# Nanobody swaps against endoribonuclease YbeY

The target is endoribonuclease YbeY from Gammaproteobacteria: MPLNIFNNTDLDIHSFKSEMDKLVDKLLKDMHSKKNVNLNIVDDAEMQKLNKTFRNKDMPTNVLAFPNIGIGADDELGDIAINTDAVIRESNQQNITTRDRFLHLLAHGTLHLFGYDHKENTEAEAMEELEIKYLKDFNIRNPYTYEI

The starting nanobody, numbered sequentially like the target: QVQLVESGGGSVQAGGSLRLSCAASGNTDRLLDMGWFRQGPGKEREGVASILVVFDRKYYTDSVKGRFTISQDNAKNTIYLQMNSLKPEDTAMYFCAGADPRKRYPNYLESFDYWGRGTQVTVSS

The two are predicted to dock like this:
């Protein structure tokens, strides 16, 4: 399986693990990649440390992506960190399941590993359209309608 | 700024072992990746091993897998390279390098902005 999971929390993800695998596999196949993705499941405290290191912001966030620059690691795309505390809060705020929010953040992080970004409006629209497309296959409605 | 200082180089016969150390000082909390590179006589600099420090994710070039081990001691801001079963082909100047997380390029040599002065490793037959 191209998705490697390192769970540093007590959150049980077994109920949607097969969907996580299918989502990442679909993204990799569509991008013509045979590389692996490393997913690190973390809490607020650990994400705060990661965000300080990666973006110089001493606060937690929901997802971070770490493109691979490792020596001799041609078979790895990179690492993703997803914050379960943020998943729980945001799913409650948006009145969606933790599964739906987790799969969205996983798609988002994986697209970042492929070099997608949302710093400019045209890039954001392209990335959001892809996220909507992939989430639709998992019966997840457009996540960007929740923000209105 | 970040400063990287290597130590542990020297001369050894083939089959022997050496352990390199790289101590980081300065604004070390900005180092996401650290690694070891080497440059042999008349050759281009090449990557040997690297570590994504926040996840302890370790990577090796094919020619050293099973013989070399990268490790870290976060309390000392230090990485190590344990080199076992050394071969004459491992003879090179070994450099410690660090990557700023805000400069991630497709080519890993371009992603590493901080470099030590290097330490010589000589493996005789």
């Amino acid at each position: 399986m191209p998705l490697n999971i390192f769970n540093n929390t007590d959150l049980d993800i077994h109920s949607f693990k097969s969907e996580m695998d299918k989502l990442v596999d679909k993204l990799l196949k569509d991008m013509h990649s045979k590389k692996n993705v490393n997913l690190n499941i973390v809490d607020d405290a650990e994400m705060q440390k990661l965000n300080k290191t990666f973006r110089n912001k001493d606060m937690p966030t929901n997802v971070l992506a770490f493109p691979n620059i490792g020596i001799g690691a041609d078979d790895e795309l990179g690492d993703i960190a997803i914050n379960t505390d943020a998943v729980i809060r945001e799913s409650n705020q948006q009145n969606i399941t933790t599964r739906d929010r987790f799969l969205h953040l996983l798609a988002h992080g994986t697209l970042h590993l492929f070099g997608y970004d949302h710093k400019e409006n045209t890039e954001a629209e392209a990335m959001e359209e892809l996220e909507i497309k992939y989430l639709k296959d998992f019966n997840i409605r457009n996540p960007y309608t929740y923000e209105i | 700024q970040v400063q990287l200082v290597e130590s542990g180089g020297g001369s050894v016969q083939a089959g022997g072992s050496l352990r390199l150390s790289c101590a980081a000082s300065g604004n070390t909390d900005r180092l996401l990746d650290m690694g070891w590179f080497r440059q042999g006589p008349g050759k281009e600099r090449e990557g040997v091993a690297s570590i994504l420090v926040v996840f302890d994710r370790k990577y090796y070039t094919d020619s050293v897998k099973g013989r070399f081990t990268i490790s870290q001691d976060n309390a000392k801001n230090t990485i190590y390279l344990q080199m076992n079963s050394l071969k004459p082909e491992d003879t090179a100047m070994y450099f410690c390098a660090g990557a700023d997380p805000r400069k991630r390029y497709p080519n890993y040599l371009e992603s590493f902005d901080y470099w030590g002065r290097g330490t010589q490793v000589t493996v005789s037959s």

All structures and outcomes here are model predictions, unverified by measurement.

## Round 1: L31→S/L32→N/R104→W

The L31→S/L32→N/R104→W variant is predicted to lose affinity against its parent, the starting design. In CDR1, S31 only grazes target F54, while N32 keeps target F66 but gives up F54. In CDR3, W104 loses arginine's hydrogen bond to the target's P67 backbone and its packing on I69. The pose also shifts, complicating any attribution.

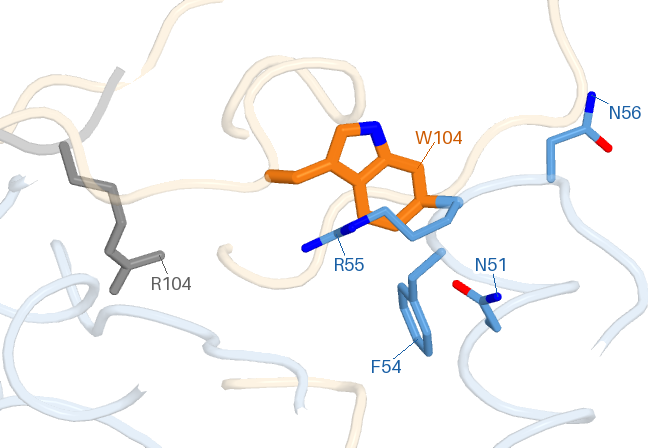
R104→W near target F54, R55 and N56, with the old binder laid onto the new pose (old side chain gray, new orange, target residues blue). The close-ups each come from a single predicted structure, whose polar contacts are dashed; the text follows the consensus of the predictions, so the two can differ.

## Round 2: D33→M/F55→Y

Predicted binding by D33→M/F55→Y trails that of the parent. M33 moves from target I69 to N68 and G70. In CDR2, Y55 keeps target N40, F66 and D79 but leaves L50, perhaps because a hydroxyl suits that nonpolar neighbor poorly. The pose shifts again.

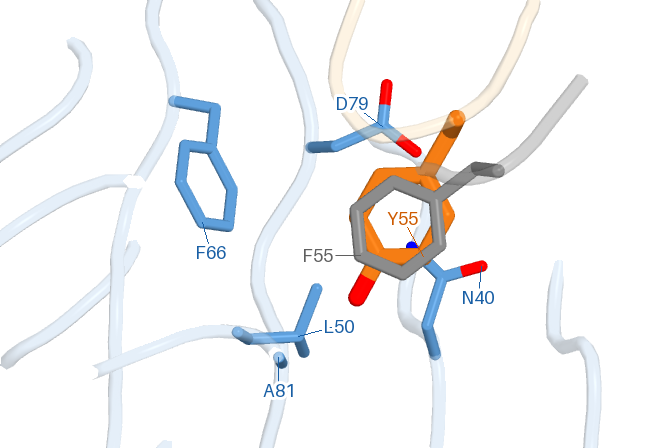
F55→Y with target N40, L50, F66 and D79.

## Round 3: S50→R/L52→R/F55→L

The computed outcome of S50→R/L52→R/F55→L for target engagement is a large loss. Both CDR2 arginines hydrogen-bond to the target's backbone, and R52 forms a salt bridge with target D79. However, L55 loses target F66, and framework F37 loses target I71. The new polar bonds may not repay the lost packing and the cost of burying charge.

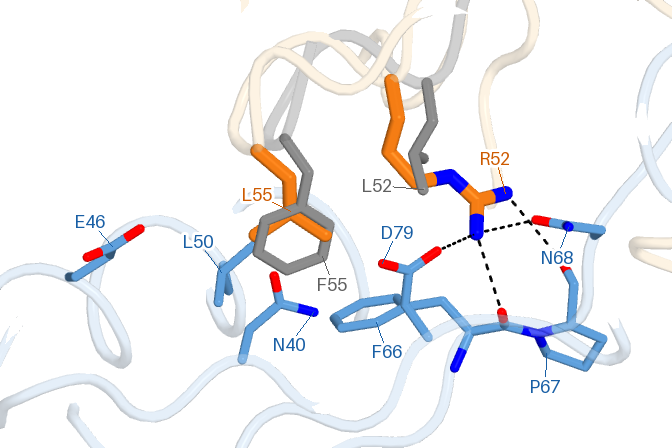
F55→L and L52→R with target L50, F66, P67, N68 and D79.

## Round 4: R57→L/A99→Q/P101→V

The R57→L/A99→Q/P101→V variant is expected to lose much of its affinity, and its pose is unreliable. In the parent, CDR2's R57 lies against target F6 and N38, hydrogen-bonds to N40 and pairs with D79. Leucine can make neither polar bond. The CDR3 swaps may also matter, since P101 rests on target F54 and A99 grazes I69.

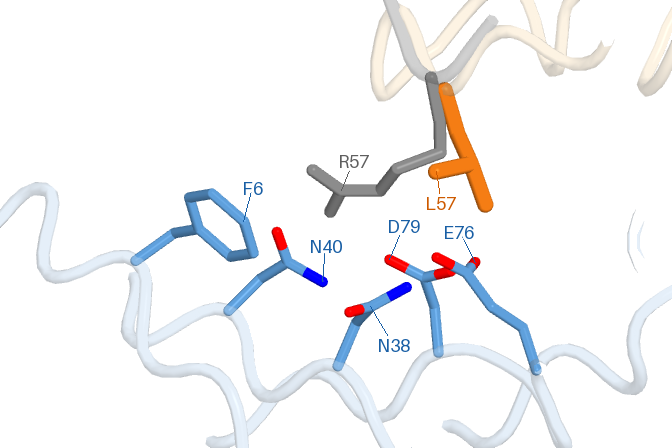
R57→L near target F6, N38, N40 and D79, with the variant laid onto the parent's pose.

## Round 5: V54→L/R104→G

Modelled binding by V54→L/R104→G falls far behind the parent's. CDR2's L54 keeps target L50 and adds T53, but G104 abandons target P67 and I69. Framework Y60 also loses its backbone bond to target I71. The extra reach apparently cannot offset these losses.

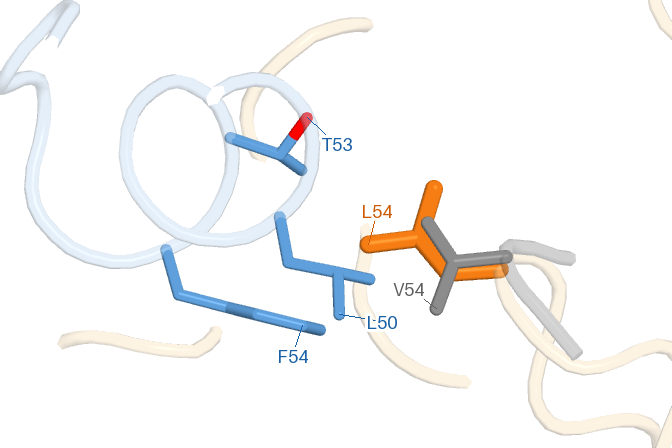
V54→L with target L50, T53 and F54.

## Round 6: D33→Y/V54→P/Y108→P

For D33→Y/V54→P/Y108→P, the predicted outcome is an improvement, making this the new parent. Y33 retains target I69 and adds hydrogen bonds to the F66 and P67 backbone, plausibly because tyrosine offers both a packing surface and a far-reaching donor. P54 stays on target L50, while CDR3's P108 trades target I69 and I71 for G70. The prolines may stiffen their loops, but no swap is isolated.

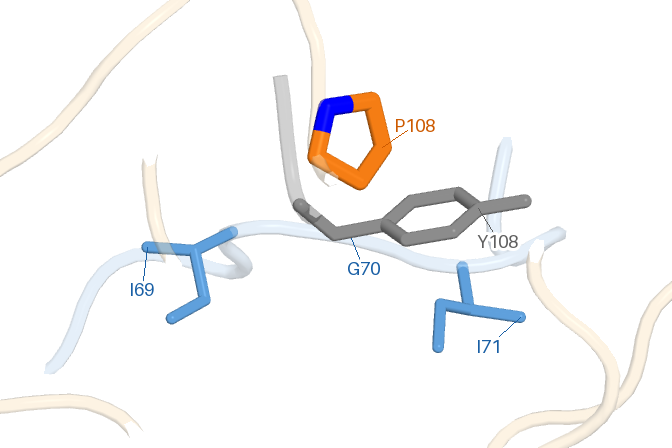
Y108→P with target I69, G70 and I71.

## Round 7: R57→Y/R104→M

The R57→Y/R104→M variant is predicted to lose affinity sharply, and no dependable pose emerges. Tyrosine cannot reproduce R57's salt bridge with target D79. Methionine cannot supply the hydrogen bond that R104 now donates to the target's L113 backbone. Either loss could be responsible.

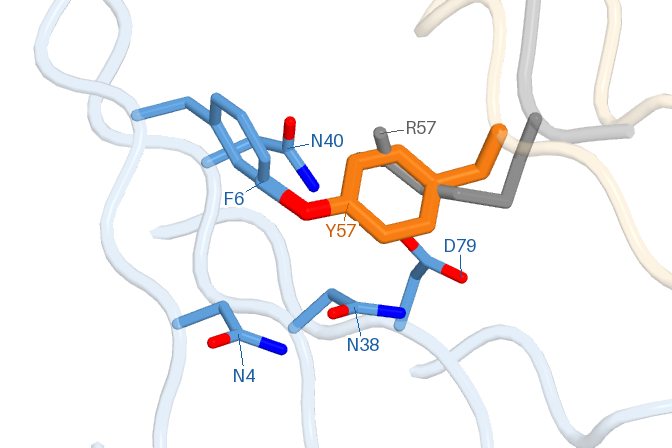
R57→Y near target F6, N38, N40 and D79.

## Round 8: Y33→L/S50→G/K103→H

Computed binding by Y33→L/S50→G/K103→H is far weaker than the parent's. L33 still meets target I69 but cannot hydrogen-bond to F66 or P67 as tyrosine does. G50 only brushes target I71, where serine packs, and H103 loses lysine's marginal touch on I69. Together they seem to loosen the hold on this loop.

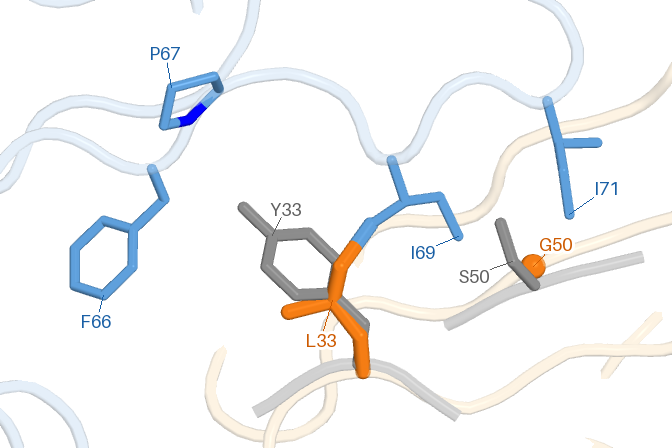
Y33→L and S50→G with target F66, P67, I69 and I71.

## Round 9: Y59→W/R104→S

The modelled result of Y59→W/R104→S is a loss of engagement. CDR2's W59 keeps target N68 and hydrogen-bonds to E76, but gives up packing on A73 and E76. S104 appears too short to reach either of arginine's partners, target P67 and L113.

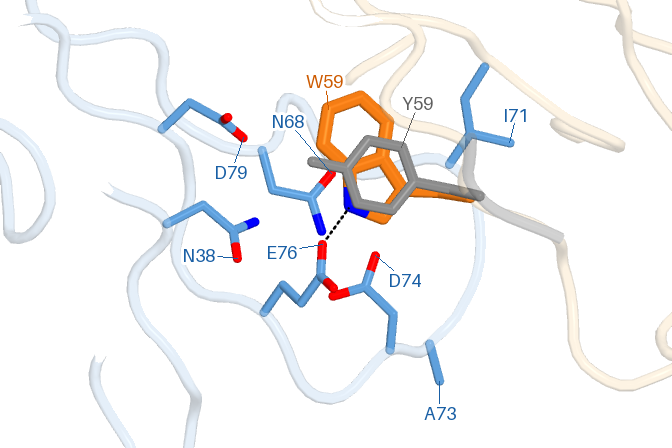
Y59→W with target N68, A73 and E76.

## Round 10: S50→P/S111→N

The S50→P/S111→N variant is predicted to lose affinity. P50 packs against target I71 as serine does, and CDR3's N111 keeps target I69 while adding a hydrogen bond to its backbone. These contacts do not explain the decline, though proline could strain the binder's own strand.

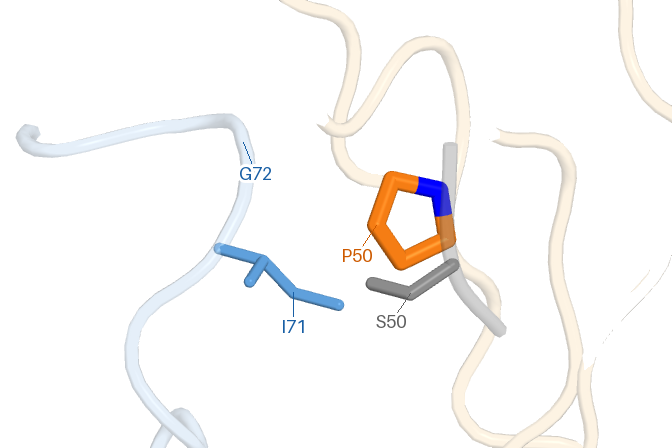
S50→P with target I71 and G72.

## Round 11: Y105→S/S111→N

Predicted binding by Y105→S/S111→N surpasses the parent's, and both swaps carry forward. N111 again bonds to the target's I69 backbone, and binder Y59 gains target I71, although framework D62 approaches the like-charged target D75. Neither side chain at CDR3 position 105 makes steady contact. The contrast with round 10 suggests that P50 hurts, S105 helps indirectly, or both.

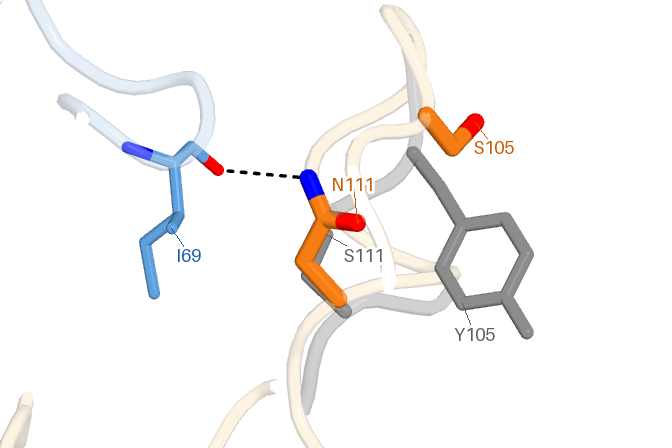
S111→N and Y105→S with target I69.

## Round 12: L52→T/P54→L

For L52→T/P54→L, the computed effect on engagement is a large loss. The smaller, polar T52 gives up leucine's packing on target F66 and D79, and binder L32 also leaves F66. L54 extends from target L50 to T53 and F66, yet as in round 5, its wider reach brings no net gain.

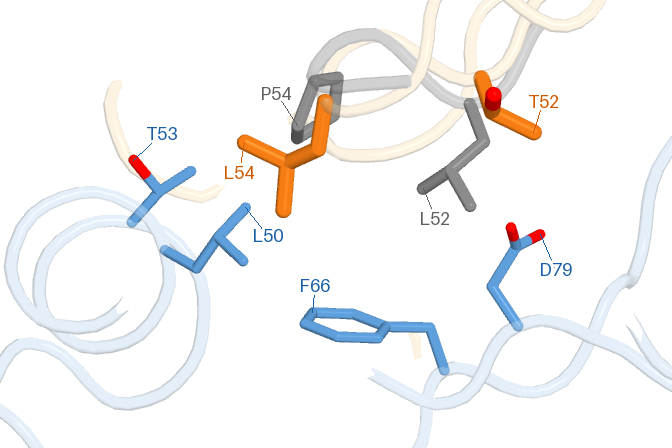
P54→L and L52→T with target L50, T53, F66 and D79.

## Round 13: D100→L/R102→G

The D100→L/R102→G variant is expected to gain affinity and becomes the parent. Neither new CDR3 residue holds steady contact, and R102 only grazes target F54 beforehand. Binder R30 gains a hydrogen bond to the target's T53 backbone, while binder Y59 loses one to target D79. The benefit may lie in loop shape, since direct contacts leave it unexplained.

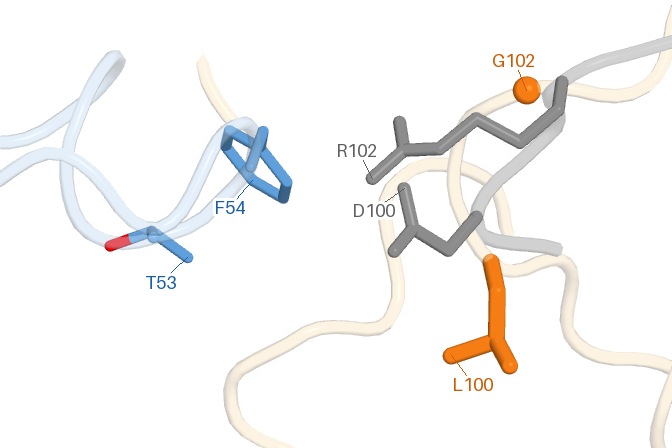
R102→G and D100→L near target T53 and F54.

## Round 14: D29→L/L52→F

Modelled binding by D29→L/L52→F lags far behind the parent's. CDR1's L29 skims target T53 as aspartate does, and F52 retains leucine's partners, target F66 and D79. However, binder F55 loses F66 while gaining target A81, and binder R30 loses its T53 bond. The larger ring may crowd its neighbor.

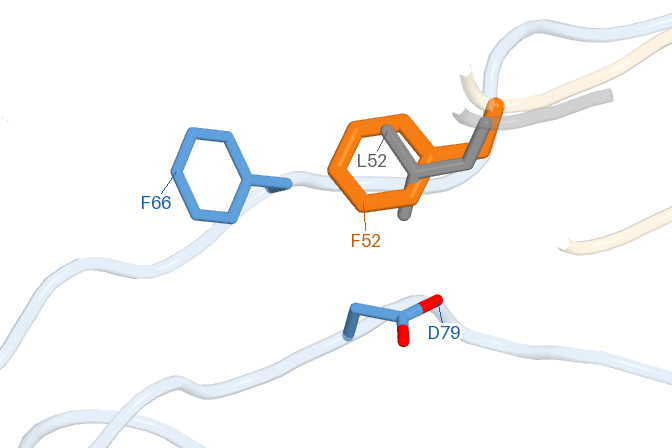
L52→F with target F66 and D79.

## Round 15: Y33→L/R57→T

The predicted consequence of Y33→L/R57→T is weaker engagement. L33 keeps target I69 but forfeits the P67 backbone bond. T57 still touches and hydrogen-bonds to target D79, but lacks arginine's charge and its reach to F6, N38 and N40. Both swaps plausibly contribute.

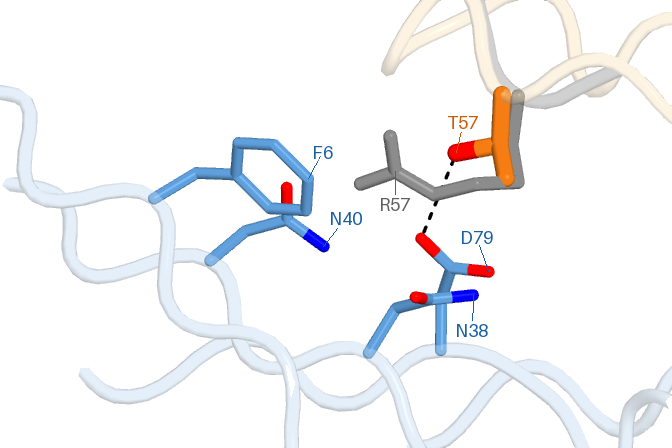
R57→T with target F6, N38, N40 and D79.

## Round 16: S50→P/R57→K

The S50→P/R57→K variant is predicted to lose affinity heavily. P50 packs on target I71, which serine now only grazes. K57 pairs with target E76, abandoning F6, N38, N40 and D79, while binder Y59 slides from target N68, I71 and E76 to G72 and A73. Charge alone seems insufficient at position 57, though P50 may share the cost.

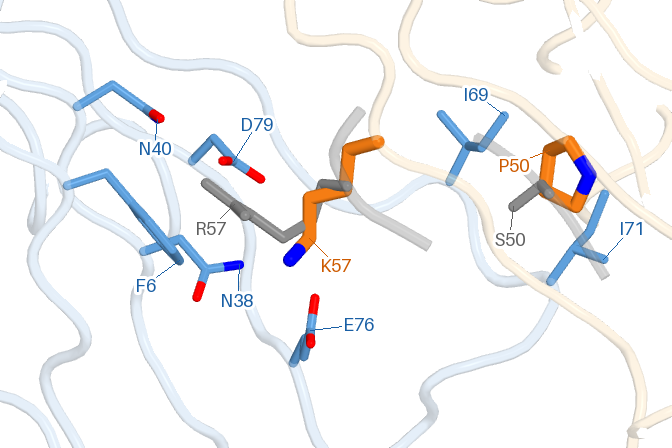
R57→K and S50→P with target N40, I71, E76 and D79.

## The best design and what YbeY favors

The round 13 design is best overall, with a confidently modelled interface and predicted binding far stronger than the starting design's. It carries D33→Y/V54→P/D100→L/R102→G/Y105→S/Y108→P/S111→N.

Its sequence is: QVQLVESGGGSVQAGGSLRLSCAASGNTDRLLYMGWFRQGPGKEREGVASILVPFDRKYYTDSVKGRFTISQDNAKNTIYLQMNSLKPEDTAMYFCAGALPGKRSPNPLENFDYWGRGTQVTVSS

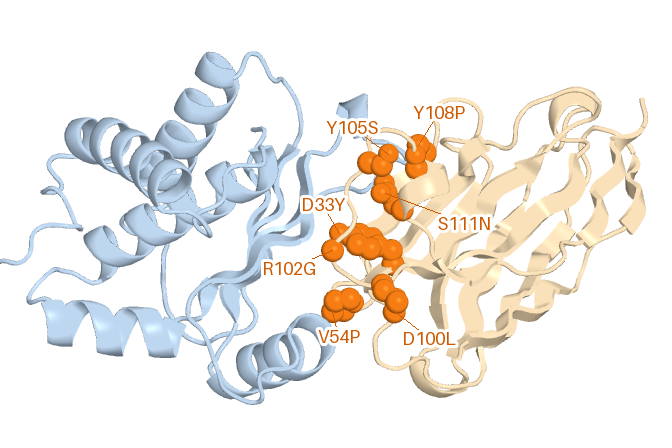
The final complex, with the target pale blue, the binder pale orange and side chains that differ from the start as orange spheres.

The predictions favor closely fitted nonpolar side chains over target L50, F54 and F66, supplied by binder L32, L52, P54, F55 and P101. Beside this patch, they favor arginine at binder position 57, whose long stem and guanidinium group together reach target F6, N38, N40 and D79.

From target P67 to I71, the models favor packing combined with hydrogen bonds to the backbone. Binder Y33 bonds to P67 and N111 to I69, while binder F37, Y59, P108 and F112 cover the loop. Binder R104 rests on target P67 and bonds to the H112 and L113 backbone.

The predictions disfavor replacing binder R57 or R104, changing the size or polarity of L52 or F55, putting leucine at 33 or 54, and putting arginine, glycine or proline at 50. Every swap is tested in combination, so these preferences for individual positions remain inferences.